Mutating an antibody Fv against an aldehyde ferredoxin oxidoreductase C-terminal domain-containing protein

The target is an aldehyde ferredoxin oxidoreductase C-terminal domain-containing protein, or one domain of it: MNGWANYETWNAALWIGNDEFLYNTAKACVTYREAGIETPWDKFVRCMTDGMIGRHLEKTGDGVAWDDPAIDADEMNEMLWEL

The starting Fv, with heavy (H:) and light (L:) chains each numbered sequentially: VH: EVQLVESGGGLVQPGGSLRLSCAASGFTFSYAAISWVRQAPGKGLEWVASIKVKSGKTDYADSVKGRFTISADTSKNTAYLQMNSLRAEDTAVYYCARVQMLRNFIELWGQGTLVTVSS VL: DIQMTQSPSSLSASVGDRVTITCRASQDILNLVAWYQQKPGKAPKLLIYSASNLQSGVPSRFSGSGSGTDFTLTISSLQPEDFATYYCQQQYDSRLTFGQGTKVEIK

Folding the sequences together gives this model.
Amino acid sequence: MNGWANYETWNAALWIGNDEFLYNTAKACVTYREAGIETPWDKFVRCMTDGMIGRHLEKTGDGVAWDDPAIDADEMNEMLWEL
Amino acid sequence: EVQLVESGGGLVQPGGSLRLSCAASGFTFSYAAISWVRQAPGKGLEWVASIKVKSGKTDYADSVKGRFTISADTSKNTAYLQMNSLRAEDTAVYYCARVQMLRNFIELWGQGTLVTVSS
Amino acid sequence: DIQMTQSPSSLSASVGDRVTITCRASQDILNLVAWYQQKPGKAPKLLIYSASNLQSGVPSRFSGSGSGTDFTLTISSLQPEDFATYYCQQQYDSRLTFGQGTKVEIK
Repeated sequence: MNGWANYETWNAALWIGNDEFLYNTAKACVTYREAGIETPWDKFVRCMTDGMIGRHLEKTGDGVAWDDPAIDADEMNEMLWEL
Repeated sequence: EVQLVESGGGLVQPGGSLRLSCAASGFTFSYAAISWVRQAPGKGLEWVASIKVKSGKTDYADSVKGRFTISADTSKNTAYLQMNSLRAEDTAVYYCARVQMLRNFIELWGQGTLVTVSS
Repeated sequence: DIQMTQSPSSLSASVGDRVTITCRASQDILNLVAWYQQKPGKAPKLLIYSASNLQSGVPSRFSGSGSGTDFTLTISSLQPEDFATYYCQQQYDSRLTFGQGTKVEIK
């Protein structure tokens, strides 16, 4: 799907790349994750689903939940490590 | 400094083969997405092939699929383009490029290496 | 693949002129277009991404706009160093595709 494993993974990447808040959050998750304990994507999902961020940001703008099991975490981490 | 340096271009006969190299420095190569983009003389830019170095996933333009192979060697921080069954229309300057996966734009270009396919 | 069609193919302009280059995508690509500048004998250089975001170090006379299928690059006051070929590129699909280019020449 446009170079990603599926729609959900593409949509997550799309919104992170094109929303200033999400992009900065993702970069922070690369920097401030607990190395050896969590991946950047683990950190991002935890931040976005633990209620700290707000209810309107639980999903992408197209309704894909950040913890959707269809999202390919390996692809998300491959992209995040590059940031 | 952060850079990409292409090498291996030259003159080759139709039906021949050539391997281009793209040596990377100044960034973590194993996390990178690398593409080859070519430009025929007096013409525009054409994407040729891409590789995500860590996963090894590749993709190719229809015009080169089956003839060209992109690869990466993390021990040498180098990407390669193996070009087989070359045709006159493959004549171009070949640029190595680092693509930002998230936004799909080219953030770093090499200076290019010329491939001429002629009798 | 997503086709990108640039217009015009070339234009002639004087220093100080306002220059506008357009790009049309074969499908809705949101705001996902990048613009590159290429001078003879050199590799391209990124100017703008996501339709309107200016890359670091690029002069503010460059700007971009558009969404959906229609996009523009504008140079507000053309300088001698801006005579070059400009390319749009869709950022929607990882199979990168470029417009055919617009050559900006001295009048």

All structures and effects described here are model predictions, untested by experiment.

The first mutant changes L:tyrosine 92 to leucine and L:serine 94 to alanine. The tyrosine rests against target Asn2 and Trp10, and the serine shares a backbone hydrogen bond with Asn2. Predicted binding is essentially unchanged, so the starting design remains the parent sequence, which only an improvement replaces. These contacts all survive, suggesting that neither the ring nor the serine hydroxyl is essential.

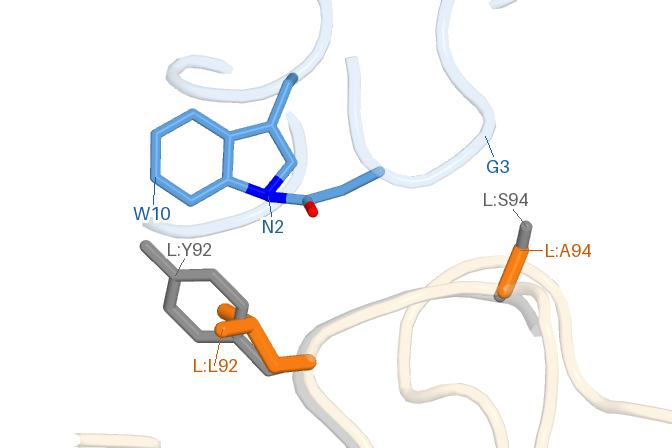
L:Tyr92 to leucine and L:Ser94 to alanine, with old side chains gray, new ones orange and target Asn2, Gly3 and Trp10 blue. Throughout, dashed lines are the polar contacts of just the one model drawn; a bond that most other predictions lack is treated as absent in the text.

The next mutant changes H:valine 99 to arginine, H:arginine 103 to leucine and L:serine 50 to methionine. H:Arg103 hydrogen-bonds to the backbone of target Gly17 and lies against Tyr23, while the valine and serine graze target Glu82 and Asn18, respectively. Predicted binding is much weaker. No reliable complex emerges; one possible cause is that a leucine side chain cannot bond to Gly17.

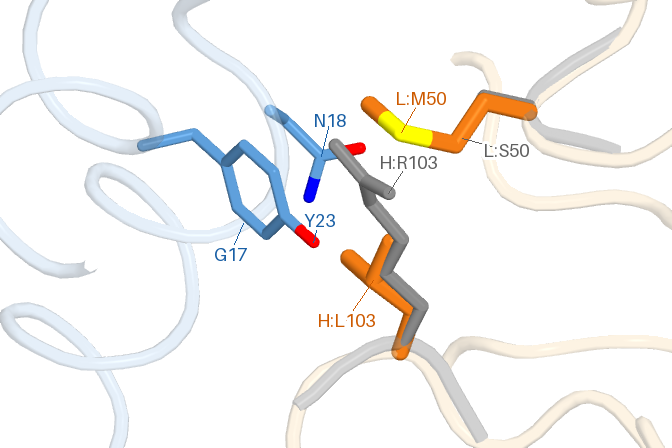
H:Arg103 to leucine and L:Ser50 to methionine, overlaid on the parent pose beside target Gly17, Asn18 and Tyr23.

Now H:lysine 52 to arginine is paired with L:serine 94 to tryptophan. The lysine bonds to the backbone of target Gly3 and touches Glu78; the serine makes the backbone bond to target Asn2. This mutant is predicted to bind better and becomes the parent sequence. Both positions keep their contacts, while H:Arg52 adds a salt bridge to target Glu75 and L:Trp94 covers Gly3. H:Met101 also trades packing against target Glu82 for Trp4. Arginine's broad guanidinium group plausibly serves two partners at once, though either mutation could supply the gain.

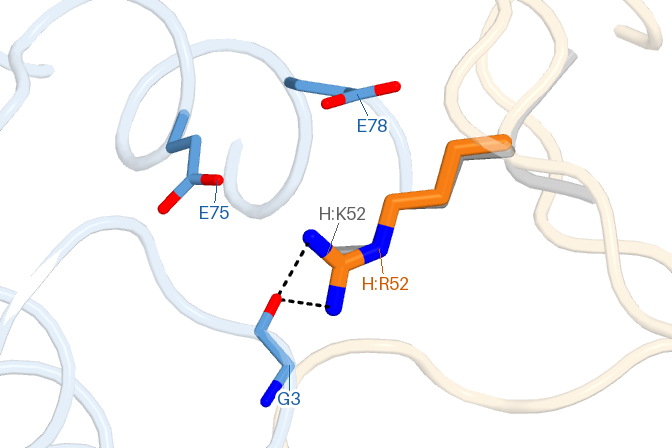
H:Lys52 to arginine, with target Gly3, Glu75 and Glu78.

Another mutant changes H:lysine 54 to tyrosine and L:tyrosine 92 to arginine. The lysine contacts target Glu78, and L:Tyr92 contacts target Asn2 and Trp10. The calculation disfavors the pair. H:Tyr54 still meets Glu78, but L:Arg92 retains only Trp10. H:Leu102 gains target Leu83, while H:Met101 loses its backbone hydrogen bond to target Glu82. The losses may outweigh the added packing.

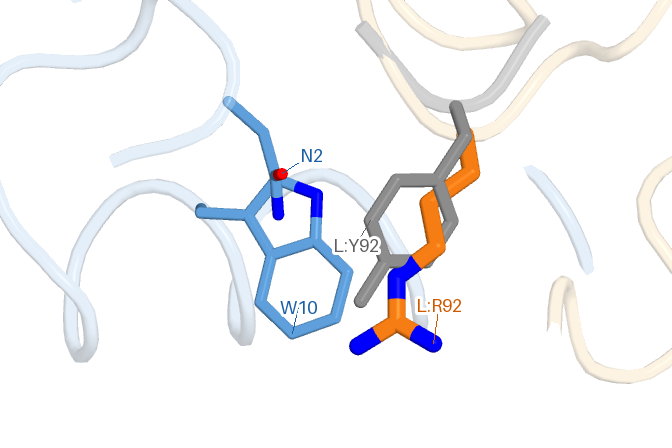
L:Tyr92 to arginine, with target Asn2 and Trp10.

Next come H:serine 55 to histidine, H:arginine 98 to serine and H:asparagine 104 to serine. H:Ser55 hydrogen-bonds to target Glu78 through both backbone and hydroxyl, the arginine skims target Glu82, and the asparagine has no steady target contact. The mutant is expected to be a much weaker binder. Its placement is uncertain, but histidine may be too bulky to reproduce serine's paired bonds.

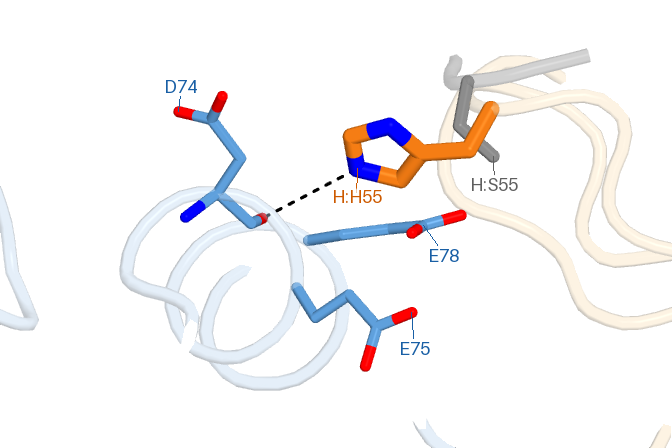
H:Ser55 to histidine, with target Asp74, Glu75 and Glu78.

In the first heavy-chain binding loop, H:tyrosine 31 to leucine accompanies H:alanine 32 to lysine. The tyrosine lies against target Trp81, and the alanine just reaches Glu82. The mutations are predicted to destabilize the complex. Both new residues make only glancing contact, and among other shifts H:Arg52 loses its bridge to target Glu75. Leucine probably covers the flat face of Trp81 less well than a ring does.

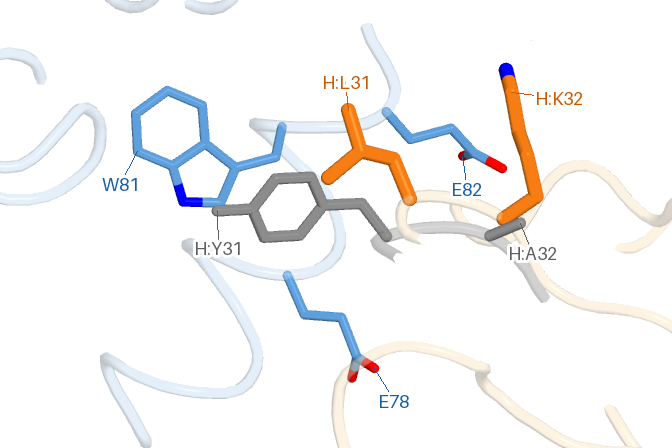
H:Tyr31 to leucine and H:Ala32 to lysine, with target Glu78, Trp81 and Glu82.

The following mutant changes H:serine 55 to valine and L:leucine 30 to phenylalanine. The serine bonds to target Glu78, and the leucine sits against target Leu14. It is predicted to bind far worse, and no dependable arrangement is found. Valine lacks the hydroxyl that Glu78 accepts, although crowding by phenylalanine could also contribute.

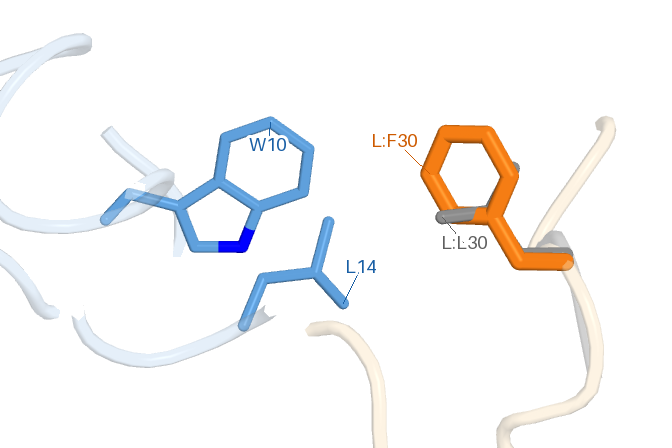
L:Leu30 to phenylalanine, overlaid on the parent pose beside target Trp10 and Leu14.

Consider H:valine 53 to tyrosine with H:arginine 98 to leucine. The valine has no steady target contact, and the arginine only brushes target Glu82. The calculation strongly disfavors this mutant. Neither new residue engages the target; H:Tyr31 gains contact with Glu82, and L:Trp94 loses its backbone bond to target Asn2. Altered loop shape or the loss of positive charge near Glu82 may be responsible.

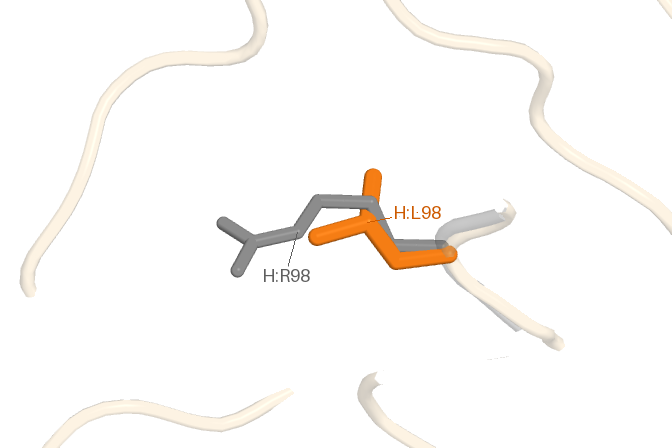
H:Arg98 to leucine, with the parent binder overlaid on the mutant pose and no target residue near enough to draw.

A light-chain mutant changes L:serine 50 to glycine and L:tyrosine 92 to arginine. The serine grazes target Asn18, while the tyrosine spans Asn2 and Trp10. Predicted binding is far weaker. The glycine makes no steady contact, and the arginine again misses Asn2. Arginine thus seems ill suited here, though it is never tested alone and glycine may loosen its own loop.

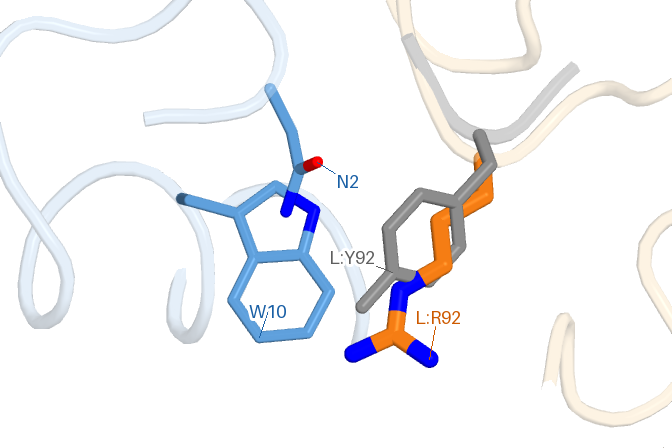
L:Tyr92 to arginine, beside target Asn2 and Trp10.

H:arginine 52 to threonine is then combined with H:serine 55 to arginine. Between them, the original residues hold target Gly3, Glu75 and Glu78. The pair is predicted to destabilize the complex greatly, leaving its geometry unresolved. Threonine is probably too short to span those partners, and arginine at the neighboring site apparently cannot compensate.

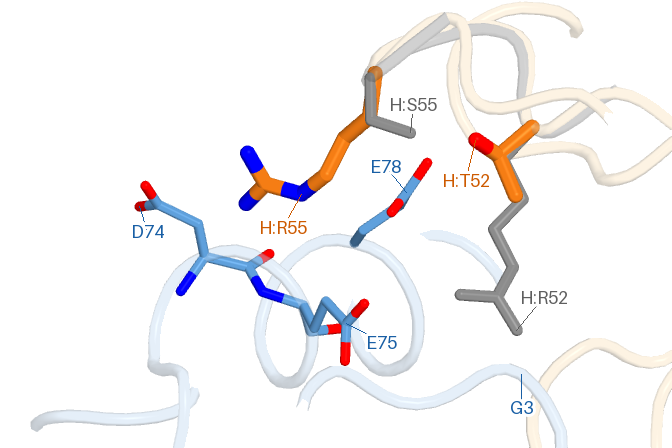
H:Ser55 to arginine and H:Arg52 to threonine, overlaid on the parent pose with target Gly3, Asp74, Glu75 and Glu78.

The next mutations are H:arginine 52 to lysine and H:leucine 102 to phenylalanine. The arginine bridges to target Glu75, and the leucine nestles among target Ala13, Ile16, Gly17, Tyr23 and Met79. This mutant is expected to be a far weaker binder and cannot be placed reliably. Since the starting design accommodates the lysine, an overfilled hydrophobic pocket is a likely contributor.

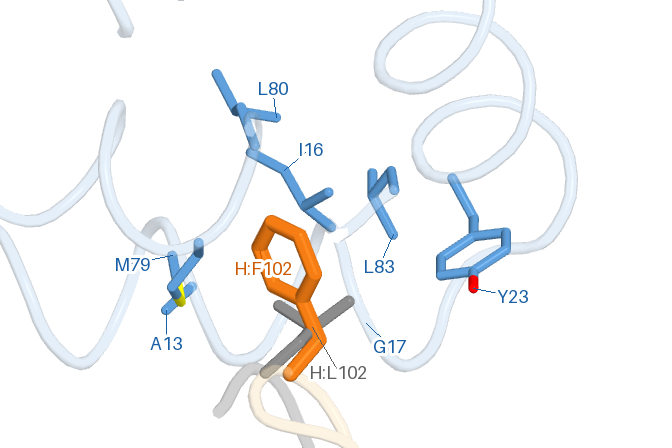
H:Leu102 to phenylalanine, among target Ala13, Ile16, Gly17, Tyr23 and Met79.

Another pairing is H:tyrosine 31 to phenylalanine with H:arginine 52 to valine. The tyrosine contacts target Trp81, and the arginine contacts Gly3, Glu75 and Glu78. Predicted binding is much weaker, with no trustworthy structure. Phenylalanine preserves the ring, so suspicion falls mainly on valine, whose side chain forms neither hydrogen bonds nor salt bridges.

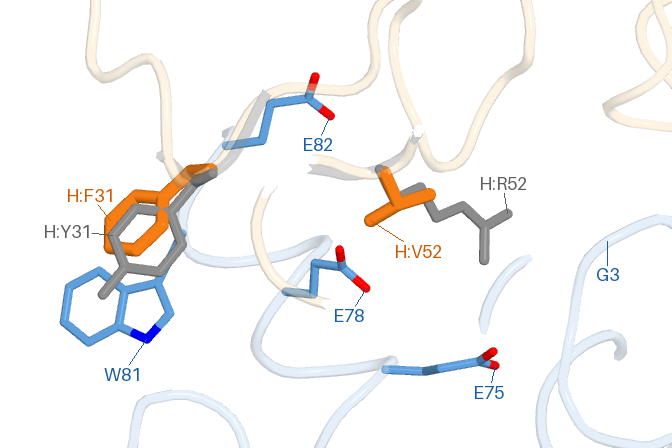
H:Tyr31 to phenylalanine and H:Arg52 to valine, overlaid on the parent pose with target Gly3, Glu75, Glu78 and Trp81.

H:serine 55 to glycine comes next, with L:aspartate 93 to glutamate. The serine bonds to target Glu78, and the aspartate leans on target Asn2. The mutant is predicted to bind worse. L:Glu93 keeps its contact, but H:Gly55 scarcely reaches Glu78, pointing to the missing hydrogen bonds as the likely cost.

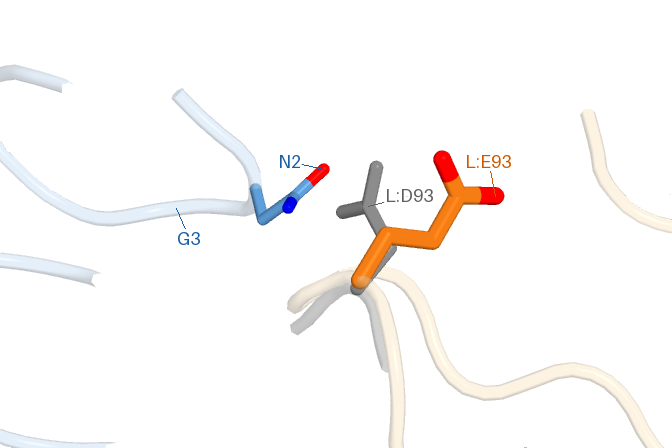
L:Asp93 to glutamate, with target Asn2 and Gly3.

A triple mutant changes H:alanine 33 to glutamate, H:lysine 54 to tyrosine and L:serine 52 to asparagine. The alanine skims target Glu82, the lysine rests on Glu78, and the serine has no steady target contact. The calculation favors it, and all three mutations enter the parent sequence. Contacts at these positions are unchanged, although H:Leu102 gains target Leu83. That gain and H:Tyr54 both appear in an earlier, disfavored mutant, so the contacts do not explain the improvement.

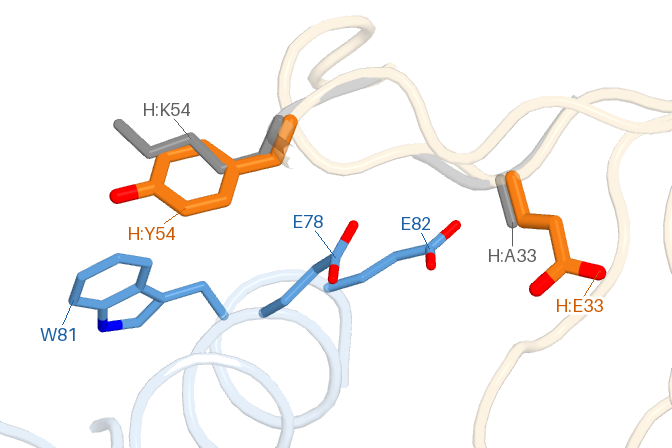
H:Lys54 to tyrosine and H:Ala33 to glutamate, with target Glu78, Trp81 and Glu82.

In the third heavy-chain binding loop, H:phenylalanine 105 to methionine accompanies H:glutamate 107 to leucine. The phenylalanine has no steady target contact, and the glutamate sits near target Glu82. The mutations are predicted to stabilize the complex, and both join the parent sequence. Neither new residue steadily touches the target. Relief of repulsion between the two glutamates is a reasonable explanation, though the methionine's share is unknown.

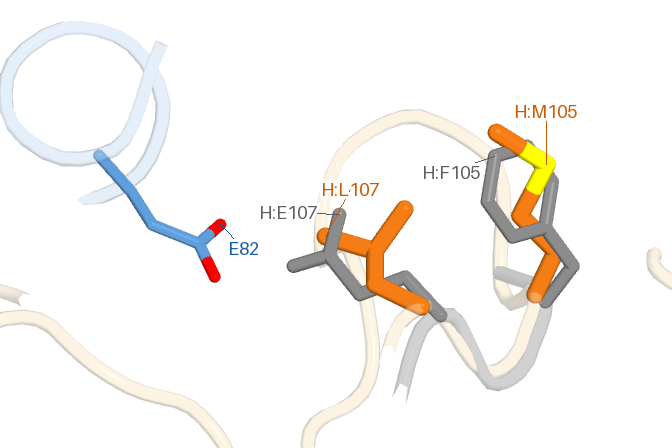
H:Glu107 to leucine and H:Phe105 to methionine, with target Glu82.

The next mutant changes H:arginine 52 to lysine, L:leucine 30 to tyrosine and L:leucine 32 to histidine. The arginine holds target Gly3, Glu75 and Glu78; both leucines meet target Leu14, and L:Leu30 also reaches Trp10. Predicted binding is far weaker. The lysine keeps only Gly3, the light-chain replacements keep only Leu14, H:Ser55 loses its bonds to Glu78, and H:Met101 leaves target Trp4. New hydrogen bonds from H:Gln100 to target Tyr23 and from the L:Tyr92 backbone to Trp10 apparently cannot offset these losses.

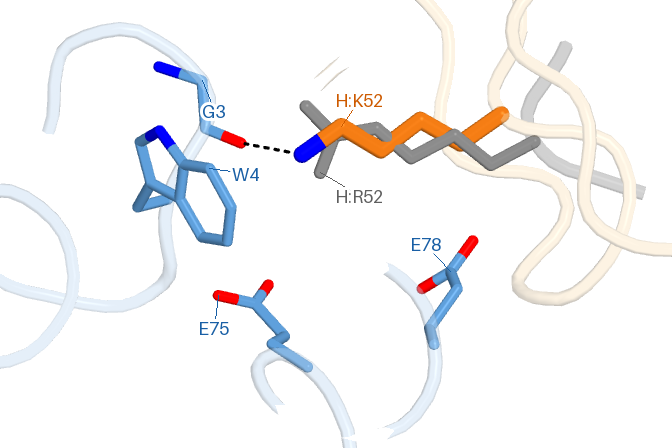
H:Arg52 to lysine, with target Gly3, Trp4, Glu75 and Glu78.

The best design carries H:Glu33, H:Arg52, H:Tyr54, H:Met105, H:Leu107, L:Asn52 and L:Trp94. Its interface is modelled with confidence, and it is predicted to bind far better than the start: VH: EVQLVESGGGLVQPGGSLRLSCAASGFTFSYAEISWVRQAPGKGLEWVASIRVYSGKTDYADSVKGRFTISADTSKNTAYLQMNSLRAEDTAVYYCARVQMLRNMILLWGQGTLVTVSS VL: DIQMTQSPSSLSASVGDRVTITCRASQDILNLVAWYQQKPGKAPKLLIYSANNLQSGVPSRFSGSGSGTDFTLTISSLQPEDFATYYCQQQYDWRLTFGQGTKVEIK

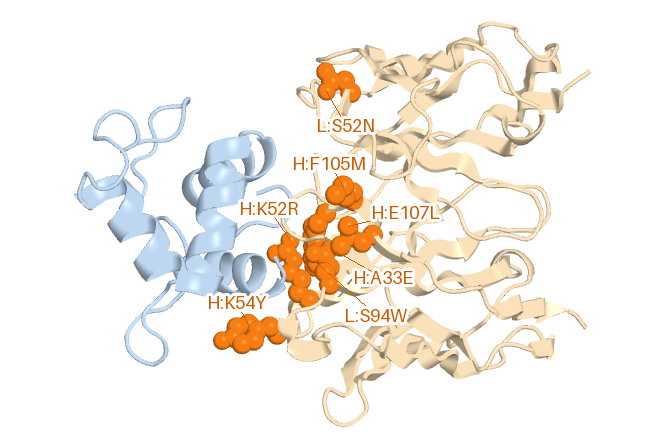
The final complex, with the target pale blue, the binder pale orange and side chains that differ from the start as orange spheres.

The predictions favor a binder that complements the target's acidic helix, with arginine at H:52 for Glu75, a small hydroxyl side chain at H:55 for Glu78, and arginine at H:98, which bridges to Glu82 in the final model. They also favor keeping leucine at H:102 in the hydrophobic pocket and tyrosine at H:31 against target Trp81. H:Met101 adds nonpolar packing, and H:Arg103 bonds to target Gly17. In the light chain, the favored arrangement places leucines at L:30 and L:32 on target Leu14, an uncharged packing residue at L:92 on Asn2 and Trp10, and tryptophan at L:94 over Gly3.

The calculations argue against shortening H:Arg52, replacing H:Ser55, enlarging H:Leu102 or putting arginine at L:92. Negative charge at H:107 also appears unfavorable, although it is accepted at H:33. Because every mutant combines mutations, each of these single-position preferences remains an inference.